Engineer: How does a nanobody grip a mostly helical site where aromatic side chains sit among acidic and basic ones? It has to cover greasy surface while accommodating charges of both signs.

The target is Apoptosis inhibitor 5, possibly a single domain of it: MPTVEELYRNYGILADATETAGQHKDAYQAILDGVKGGAKEKRLAAQFIPKFFKHFPELADSAINAQLDLCEDEDVSVRIRTFVGL

The starting nanobody is: QVQLVESVGGLVQPGDSLRLSCAASGPTFSDYNMAWFRQVPGKEREFVSHIFRDGLKYYADSVEGRFTISRDSAKRTVYLQMNTLAPEDTAAYYCAAIRGSKGPLFEAEDYDSWGQGTLVTVSS

Modelled complex:
Amino acid sequence: MPTVEELYRNYGILADATETAGQHKDAYQAILDGVKGGAKEKRLAAQFIPKFFKHFPELADSAINAQLDLCEDEDVSVRIRTFVGL
Amino acid sequence: QVQLVESVGGLVQPGDSLRLSCAASGPTFSDYNMAWFRQVPGKEREFVSHIFRDGLKYYADSVEGRFTISRDSAKRTVYLQMNTLAPEDTAAYYCAAIRGSKGPLFEAEDYDSWGQGTLVTVSS
């Protein structure tokens, strides 16, 4: 299960890669897995998934499904963050 | 290599606020992720906060909601606004930098450059 620290670490890998972010599929997958975490992890995933989405066409369906699942989460702050990202 | 200099800390009372600044000199400030650590004598340096090159912020649980990290690229400065200070916040505070290309791990060993430290004392 990804932790908050792991989500921030993988965010850093993608943000620092800039135009080559698409070469770090494992970092984006780790961010997608944040939807399986607790409320803090879900809030971060909801913010991070759309930010790098354009770099990962091969994971687009997974990313869309993850954001839709977050929109239905029981935690209102998760749903708010997810709605803004859509 | 970037050189870091923290502002003078201080002695404050519980509940007070204090703002630390860290001036960076040298080229390439925009290449650095910046962080604050703190250290109580006899203990290892403890992560306080990190600010990414793009402005995203991450905080240790013990300070989240009370402390705010920020950066000003024009002034080549990183700040730590410390609100609602308590005696347990007493420590030497250190500014740290890591190049963005290295990926942050939020451990003291990961940071390439360090300031000299500045003492913050919150009286009990």
């Amino acid at each position: 299960m990804p932790t908050v620290e792991e989500l921030y670490r993988n965010y850093g890998i993608l943000a620092d890669a800039t135009e080559t972010a698409g070469q770090h599929k494992d970092a984006y997958q780790a961010i997608l897995d944040g939807v399986k975490g607790g409320a803090k992890e879900k809030r971060l995933a909801a913010q991070f998934i759309p930010k790098f989405f354009k770099h990962f066409p091969e994971l687009a369906d997974s990313a869309i499904n993850a954001q839709l699942d977050l929109c239905e989460d029981e935690d209102v702050s998760v749903r708010i963050r997810t709605f803004v990202g859509l | 290599q970037v050189q870091l200099v923290e502002s003078v800390g201080g002695l404050v009372q519980p509940g007070d606020s204090l703002r630390l600044s860290c001036a960076a000199s040298g080229p390439t400030f925009s290449d650095y992720n910046m962080a604050w650590f703190r250290q109580v004598p006899g203990k290892e340096r403890e992560f306080v906060s990190h600010i990414f090159r793009d402005g995203l912020k991450y905080y240790a649980d013990s300070v989240e909601g009370r402390f705010t990290i920020s950066r000003d690229s024009a002034k080549r400065t990183v700040y730590l606004q410390m609100n609602t200070l308590a005696p347990e916040d007493t420590a030497a505070y250190y500014c740290a930098a890591i190049r963005g290309s290295k990926g942050p791990l939020f451990e003291a060993e990961d940071y390439d450059s360090w300031g000299q430290g500045t003492l913050v004392t919150v009286s009990s």

Analyst: All structures and binding effects here are computational predictions, with no experimental measurement behind them. Numbering runs sequentially along each chain, without an antibody scheme.

At the start, the binder's CDR2 residues F52, L56 and Y58 gather around target Y8, while F106 in CDR3 lies against target E5, Y8 and R9. Binder R53, D54 and D61 form salt bridges with target D16, K51 and K40, respectively.

Engineer: Would the G103T variant bind the target better or worse than the starting design?

Analyst: Worse, by prediction. G103 in CDR3 has no steady contact with the target, and with threonine there the complex cannot be placed reliably. The loop may need a backbone shape that glycine allows.

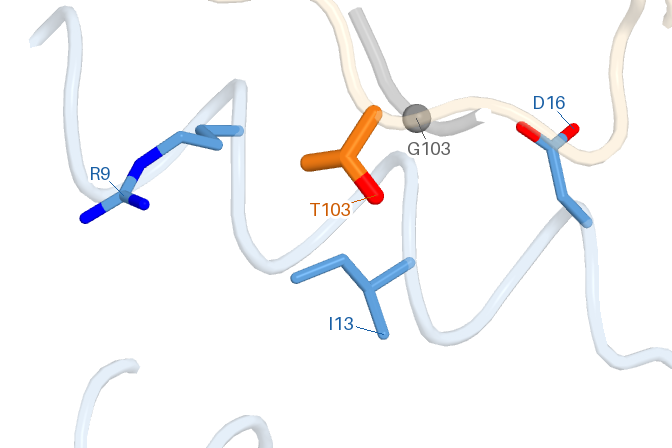
G103T laid onto the earlier pose near target R9, I13 and D16, with the old side chain gray, the new one orange and target residues blue. Each close-up shows one of several predicted models, with close polar atoms joined by dashes; the text counts only contacts that most of the models share.

Engineer: Could G100T give the binder a tighter hold on the target?

Analyst: No, the predicted hold is looser. G100 in CDR3 only grazes target D16, and this variant has no dependable docked arrangement, so there are no new contacts to explain the loss.

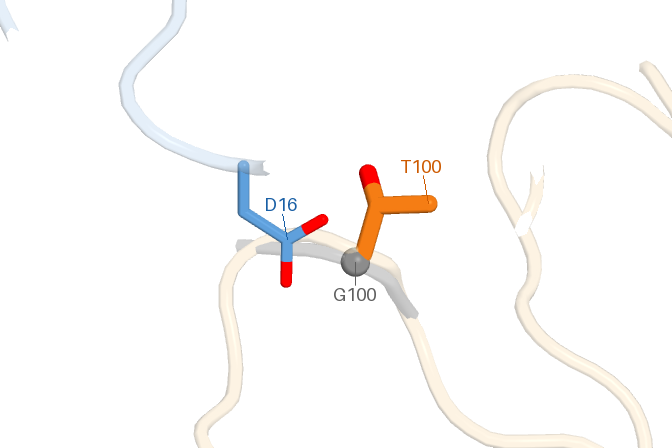
G100T laid onto the earlier pose beside target D16.

Engineer: Does S101G give the target a stronger partner?

Analyst: Yes, a stronger one is predicted, and it becomes the running best. Serine at this CDR3 position hardly meets target D16, whereas glycine hydrogen-bonds to it through the backbone. Removing the side chain may let the loop settle against the carboxylate. Binder E64 also gains a salt bridge with target K40.

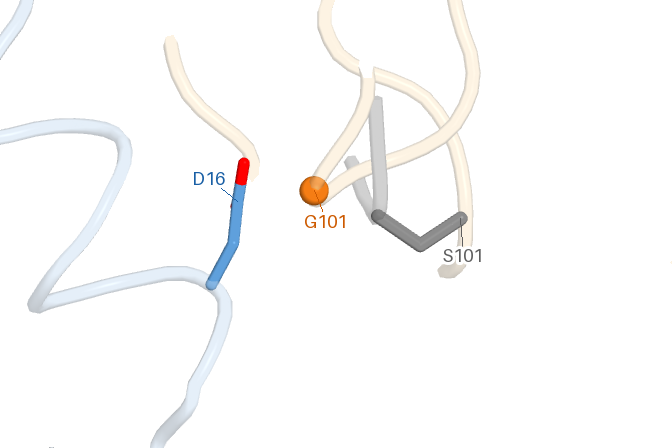
S101G beside target D16.

Engineer: Would K57W bind better or worse than the running best?

Analyst: Far worse, in the prediction. Lysine and tryptophan alike only brush target Y8 from this CDR2 position, so the large ring adds little. Other contacts rearrange: binder Y58 gains target V4, L105 replaces F106 against target R9, and E64 loses its salt bridge. Binder E107 also moves away from the like-charged target E5, but any relief is evidently outweighed.

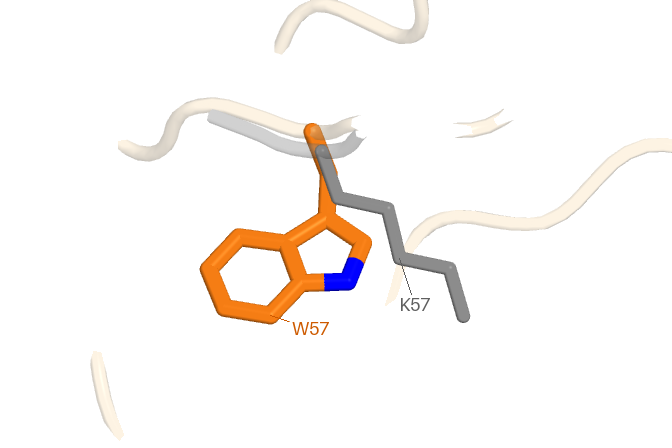
K57W, with no target residue close enough to be drawn.

Engineer: With G101 in place, could G100T tighten the hold?

Analyst: No, the modelled hold is much looser. Threonine rests against target D16, which glycine only skims, but the binder shifts and loses its salt bridges from R53 to target D16 and from E64 to target K40. In this background, the new contact apparently comes with a poorer overall fit.

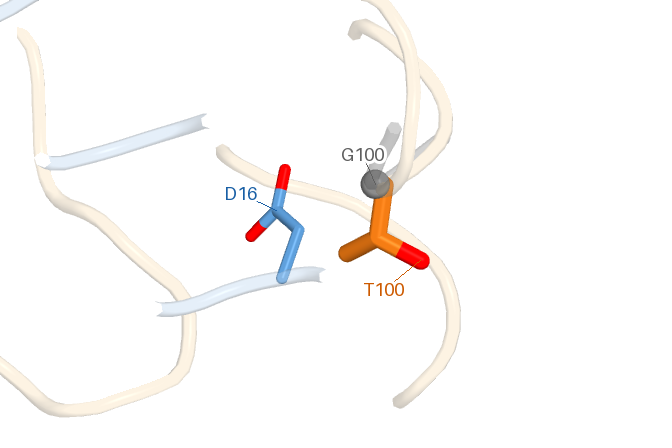
G100T next to target D16.

Engineer: Can you check whether L56F makes a stronger partner?

Analyst: It makes a much weaker one, as computed. Both side chains reach from CDR2 to target Y8, Y11 and F48, and the binder's E64 salt bridge disappears. The unchanged aromatic partners don't explain the drop, though a rigid ring may fit awkwardly among them.

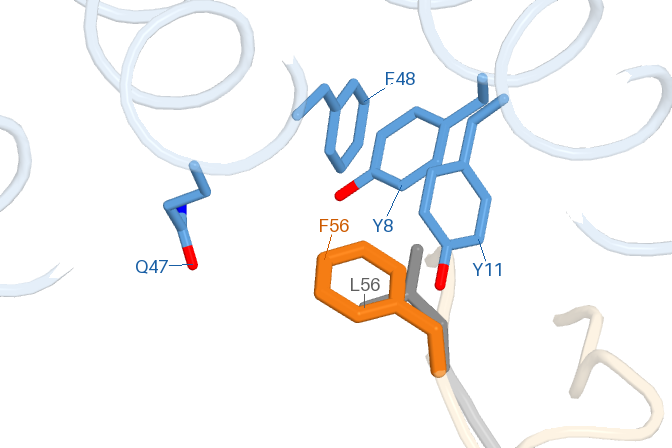
L56F among target Y8, Y11, Q47 and F48.

Engineer: Is binding better or worse with N33Y?

Analyst: It is predicted to be far worse. N33 in CDR1 hydrogen-bonds to target D16, and the tyrosine variant has no trustworthy placement. A compact amide suits a nearby carboxylate, while the much larger ring probably lacks room.

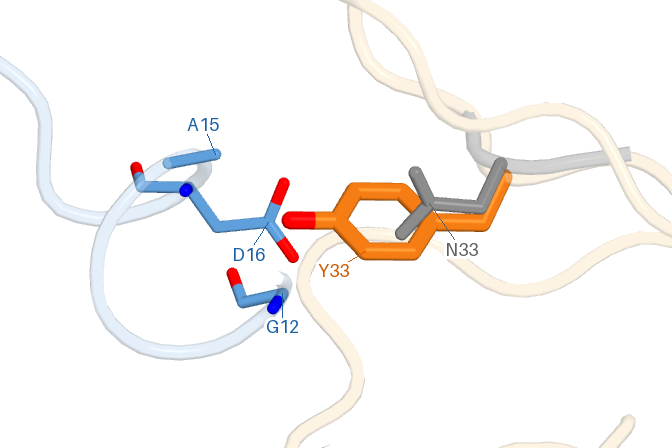
N33Y laid onto the earlier pose near target G12, A15 and D16.

Engineer: Could R53K strengthen the grip?

Analyst: No, a much looser grip is expected. R53 in CDR2 forms a salt bridge with target D16, but with lysine the prediction settles on no convincing complex. Positive charge alone seems insufficient, so arginine's reach or its flat hydrogen-bonding group may matter.

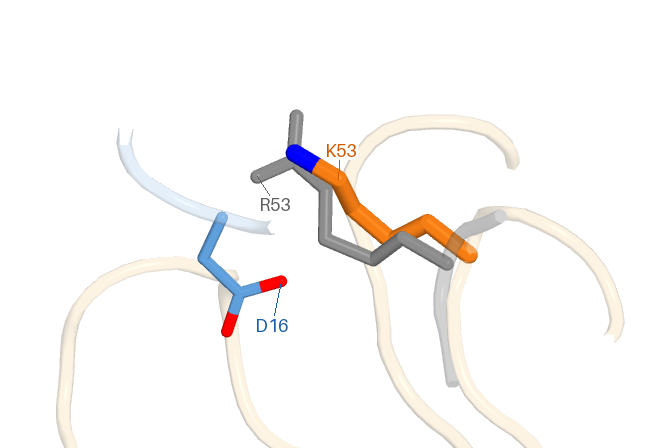
R53K near target D16.

Engineer: Does F106V offer the target a stronger partner than the running best?

Analyst: No, a far weaker one is predicted. The CDR3 phenylalanine spans target E5, Y8 and R9, while valine keeps only E5. Binder P104 picks up R9, but valine is hydrophobic without being broad enough, it seems, to cover this stretch of helix.

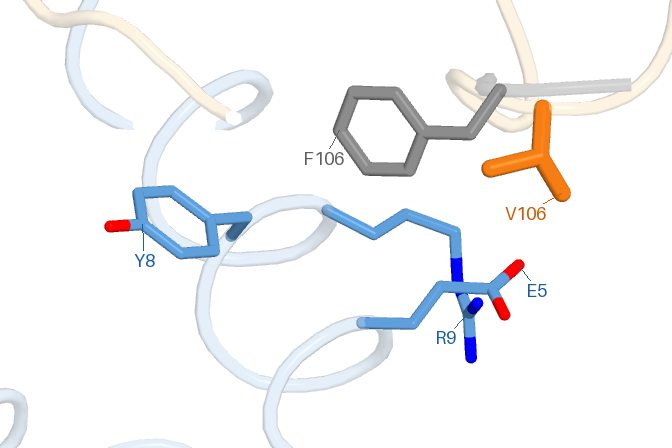
F106V beside target E5, Y8 and R9.

Engineer: Would R53N bind better or worse?

Analyst: Far worse, computationally. Asparagine is shorter and neutral, so it cannot reproduce arginine's salt bridge with target D16, and no reliable binding arrangement emerges. Simply being polar appears inadequate here.

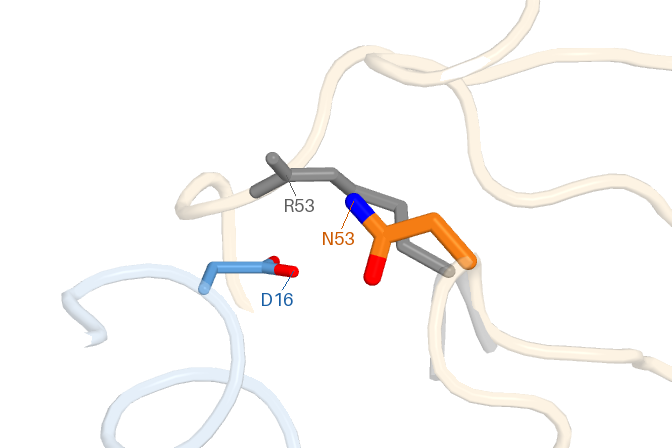
R53N laid onto the earlier pose near target D16.

Engineer: Could L56M give a tighter hold?

Analyst: Yes, the predicted hold is tighter, and L56M joins S101G in the running best. Methionine meets the same target Y8, Y11 and F48 as leucine, and neighboring binder K57 gains a backbone hydrogen bond to Y8. A flexible, unbranched chain may fit among these rings better than leucine or phenylalanine. The binder's E64 salt bridge is lost here too, which suggests it is dispensable.

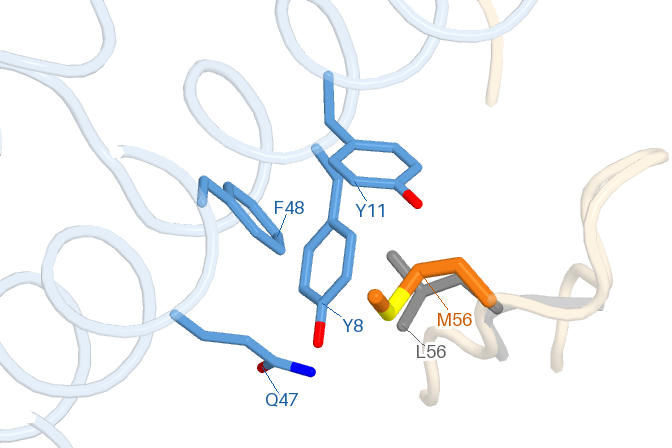
L56M among target Y8, Y11, Q47 and F48.

Engineer: Can you check whether F106R gives the target a stronger partner?

Analyst: The prediction is a much weaker partner. Arginine stays against target E5 but gives up phenylalanine's contacts with Y8 and R9, while binder L105 takes up contact with Y8. As with valine, losing the ring's coverage seems costly, and a positive charge may also sit poorly near target R9.

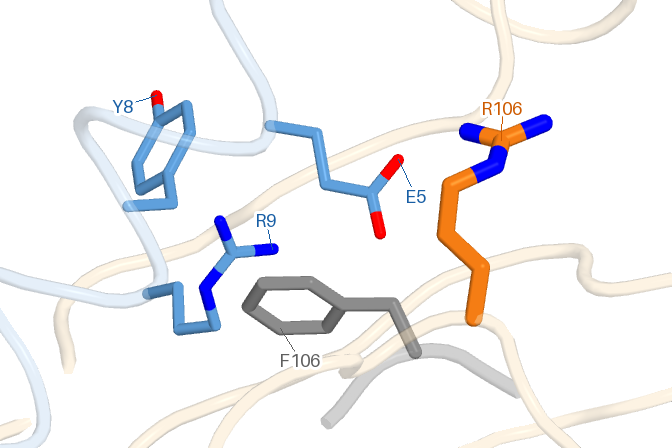
F106R beside target E5, Y8 and R9.

Engineer: Would G101Q bind better or worse than the running best?

Analyst: Worse, as modelled. Glutamine keeps glycine's backbone hydrogen bond to target D16, so the contacts don't account for the difference. Since glycine also outdoes serine, the loop may be most comfortable with no side chain here.

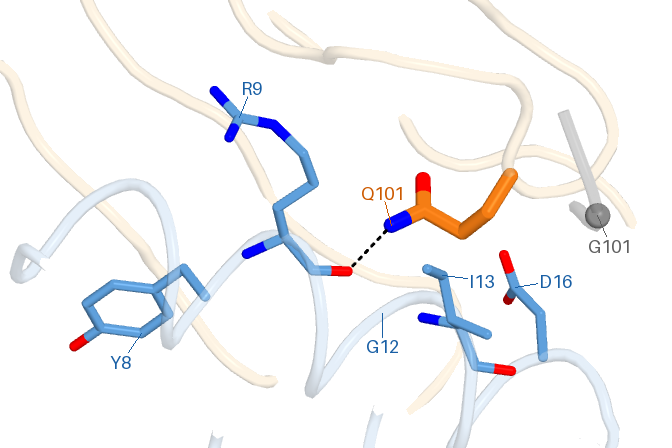
G101Q near target Y8, R9, G12, I13 and D16.

Engineer: Could R53H make the hold tighter?

Analyst: No, it is predicted to be far looser. Histidine touches target D16 and hydrogen-bonds to it, but the salt bridge is gone. Histidine is shorter and mostly neutral, and taken with lysine and asparagine, this points to a preference for arginine's combination of shape and charge.

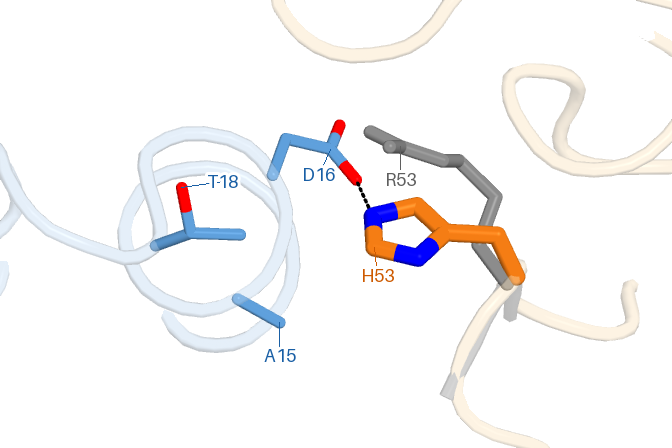
R53H near target A15, D16 and T18.

Engineer: Does F106K make for a stronger partner?

Analyst: No, a far weaker one, by computation. Lysine lies against target E5 and adds a salt bridge to it, yet loses Y8 and R9, with binder L105 again meeting Y8. An exposed charge pair competes with water and apparently cannot repay the loss of the aromatic surface.

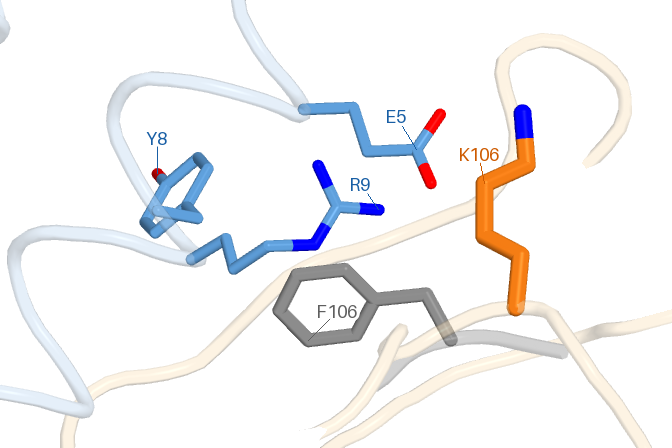
F106K beside target E5, Y8 and R9.

Engineer: Is Y58V better or worse for binding?

Analyst: Much worse, the prediction says. This CDR2 tyrosine covers target V4, E5 and Y8, whereas valine reaches only Y8. Binder M56 and K57 lose their contacts with target Y8, and F106 loses target R9. The ring therefore seems to help seat both loops.

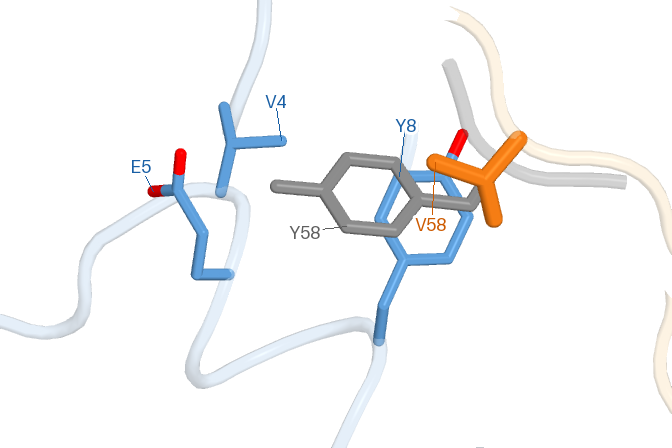
Y58V beside target V4, E5 and Y8.

Engineer: Could M56P tighten the binder's hold?

Analyst: No, the expected hold is far looser. Methionine nestles against target Y8, Y11 and F48, while the proline variant cannot be docked with confidence. Proline has little reach and constrains the backbone, either of which could disrupt this part of CDR2.

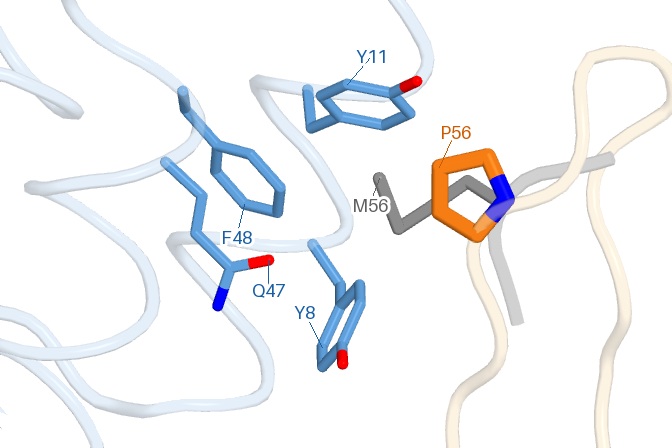
M56P near target Y8, Y11, Q47 and F48.

Engineer: With both M56 and G101 present, does G100T give the target a stronger partner?

Analyst: Yes, a stronger one is predicted, and it becomes the running best. Threonine again turns glycine's glancing touch on target D16 into close contact, and binder R53 again loses its salt bridge. Only L56M distinguishes this from the previous G100T variant, so methionine may stabilize an arrangement that accommodates threonine. The contacts alone don't explain the reversal.

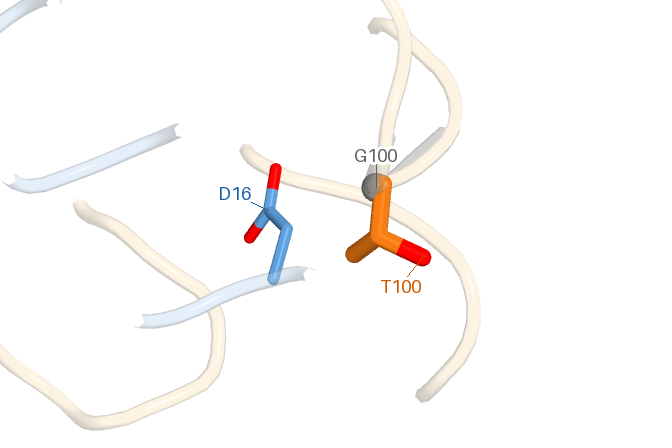
G100T against target D16.

Engineer: Which design is best overall?

Analyst: The one carrying L56M, G100T and S101G. It has a confidently modelled interface and is predicted to bind far better than the start.

Its sequence is: QVQLVESVGGLVQPGDSLRLSCAASGPTFSDYNMAWFRQVPGKEREFVSHIFRDGMKYYADSVEGRFTISRDSAKRTVYLQMNTLAPEDTAAYYCAAIRTGKGPLFEAEDYDSWGQGTLVTVSS

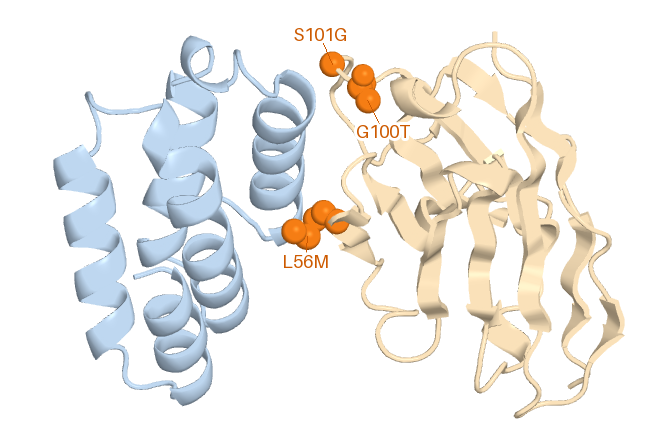
The whole final complex, with the target pale blue, the binder pale orange and side chains that differ from the start as orange spheres.

Engineer: What does this target want from a binder?

Analyst: The predictions favor broad coverage of the surface around target Y8. That means aromatic rings at binder Y58 and F106, and flexible methionine at 56 against target Y8, Y11 and F48. Binder F52 and D54 also contribute contacts, with D54 pairing to target K51, though neither is varied.

Around target D16, they favor compact residues: binder N33 and the backbone of G101 for hydrogen bonds, and T100 for close contact, though threonine helps only in the design that also has M56 and G101. Arginine is preferred at binder 53 wherever it is tested, but its salt bridge is absent from the final design, so that bond may not be the whole reason.

They disfavor shrinking the rings at binder 58 or 106, trading F106 for a positive charge, putting phenylalanine or proline at 56, and adding bulk at 33, 57, 101 or 103.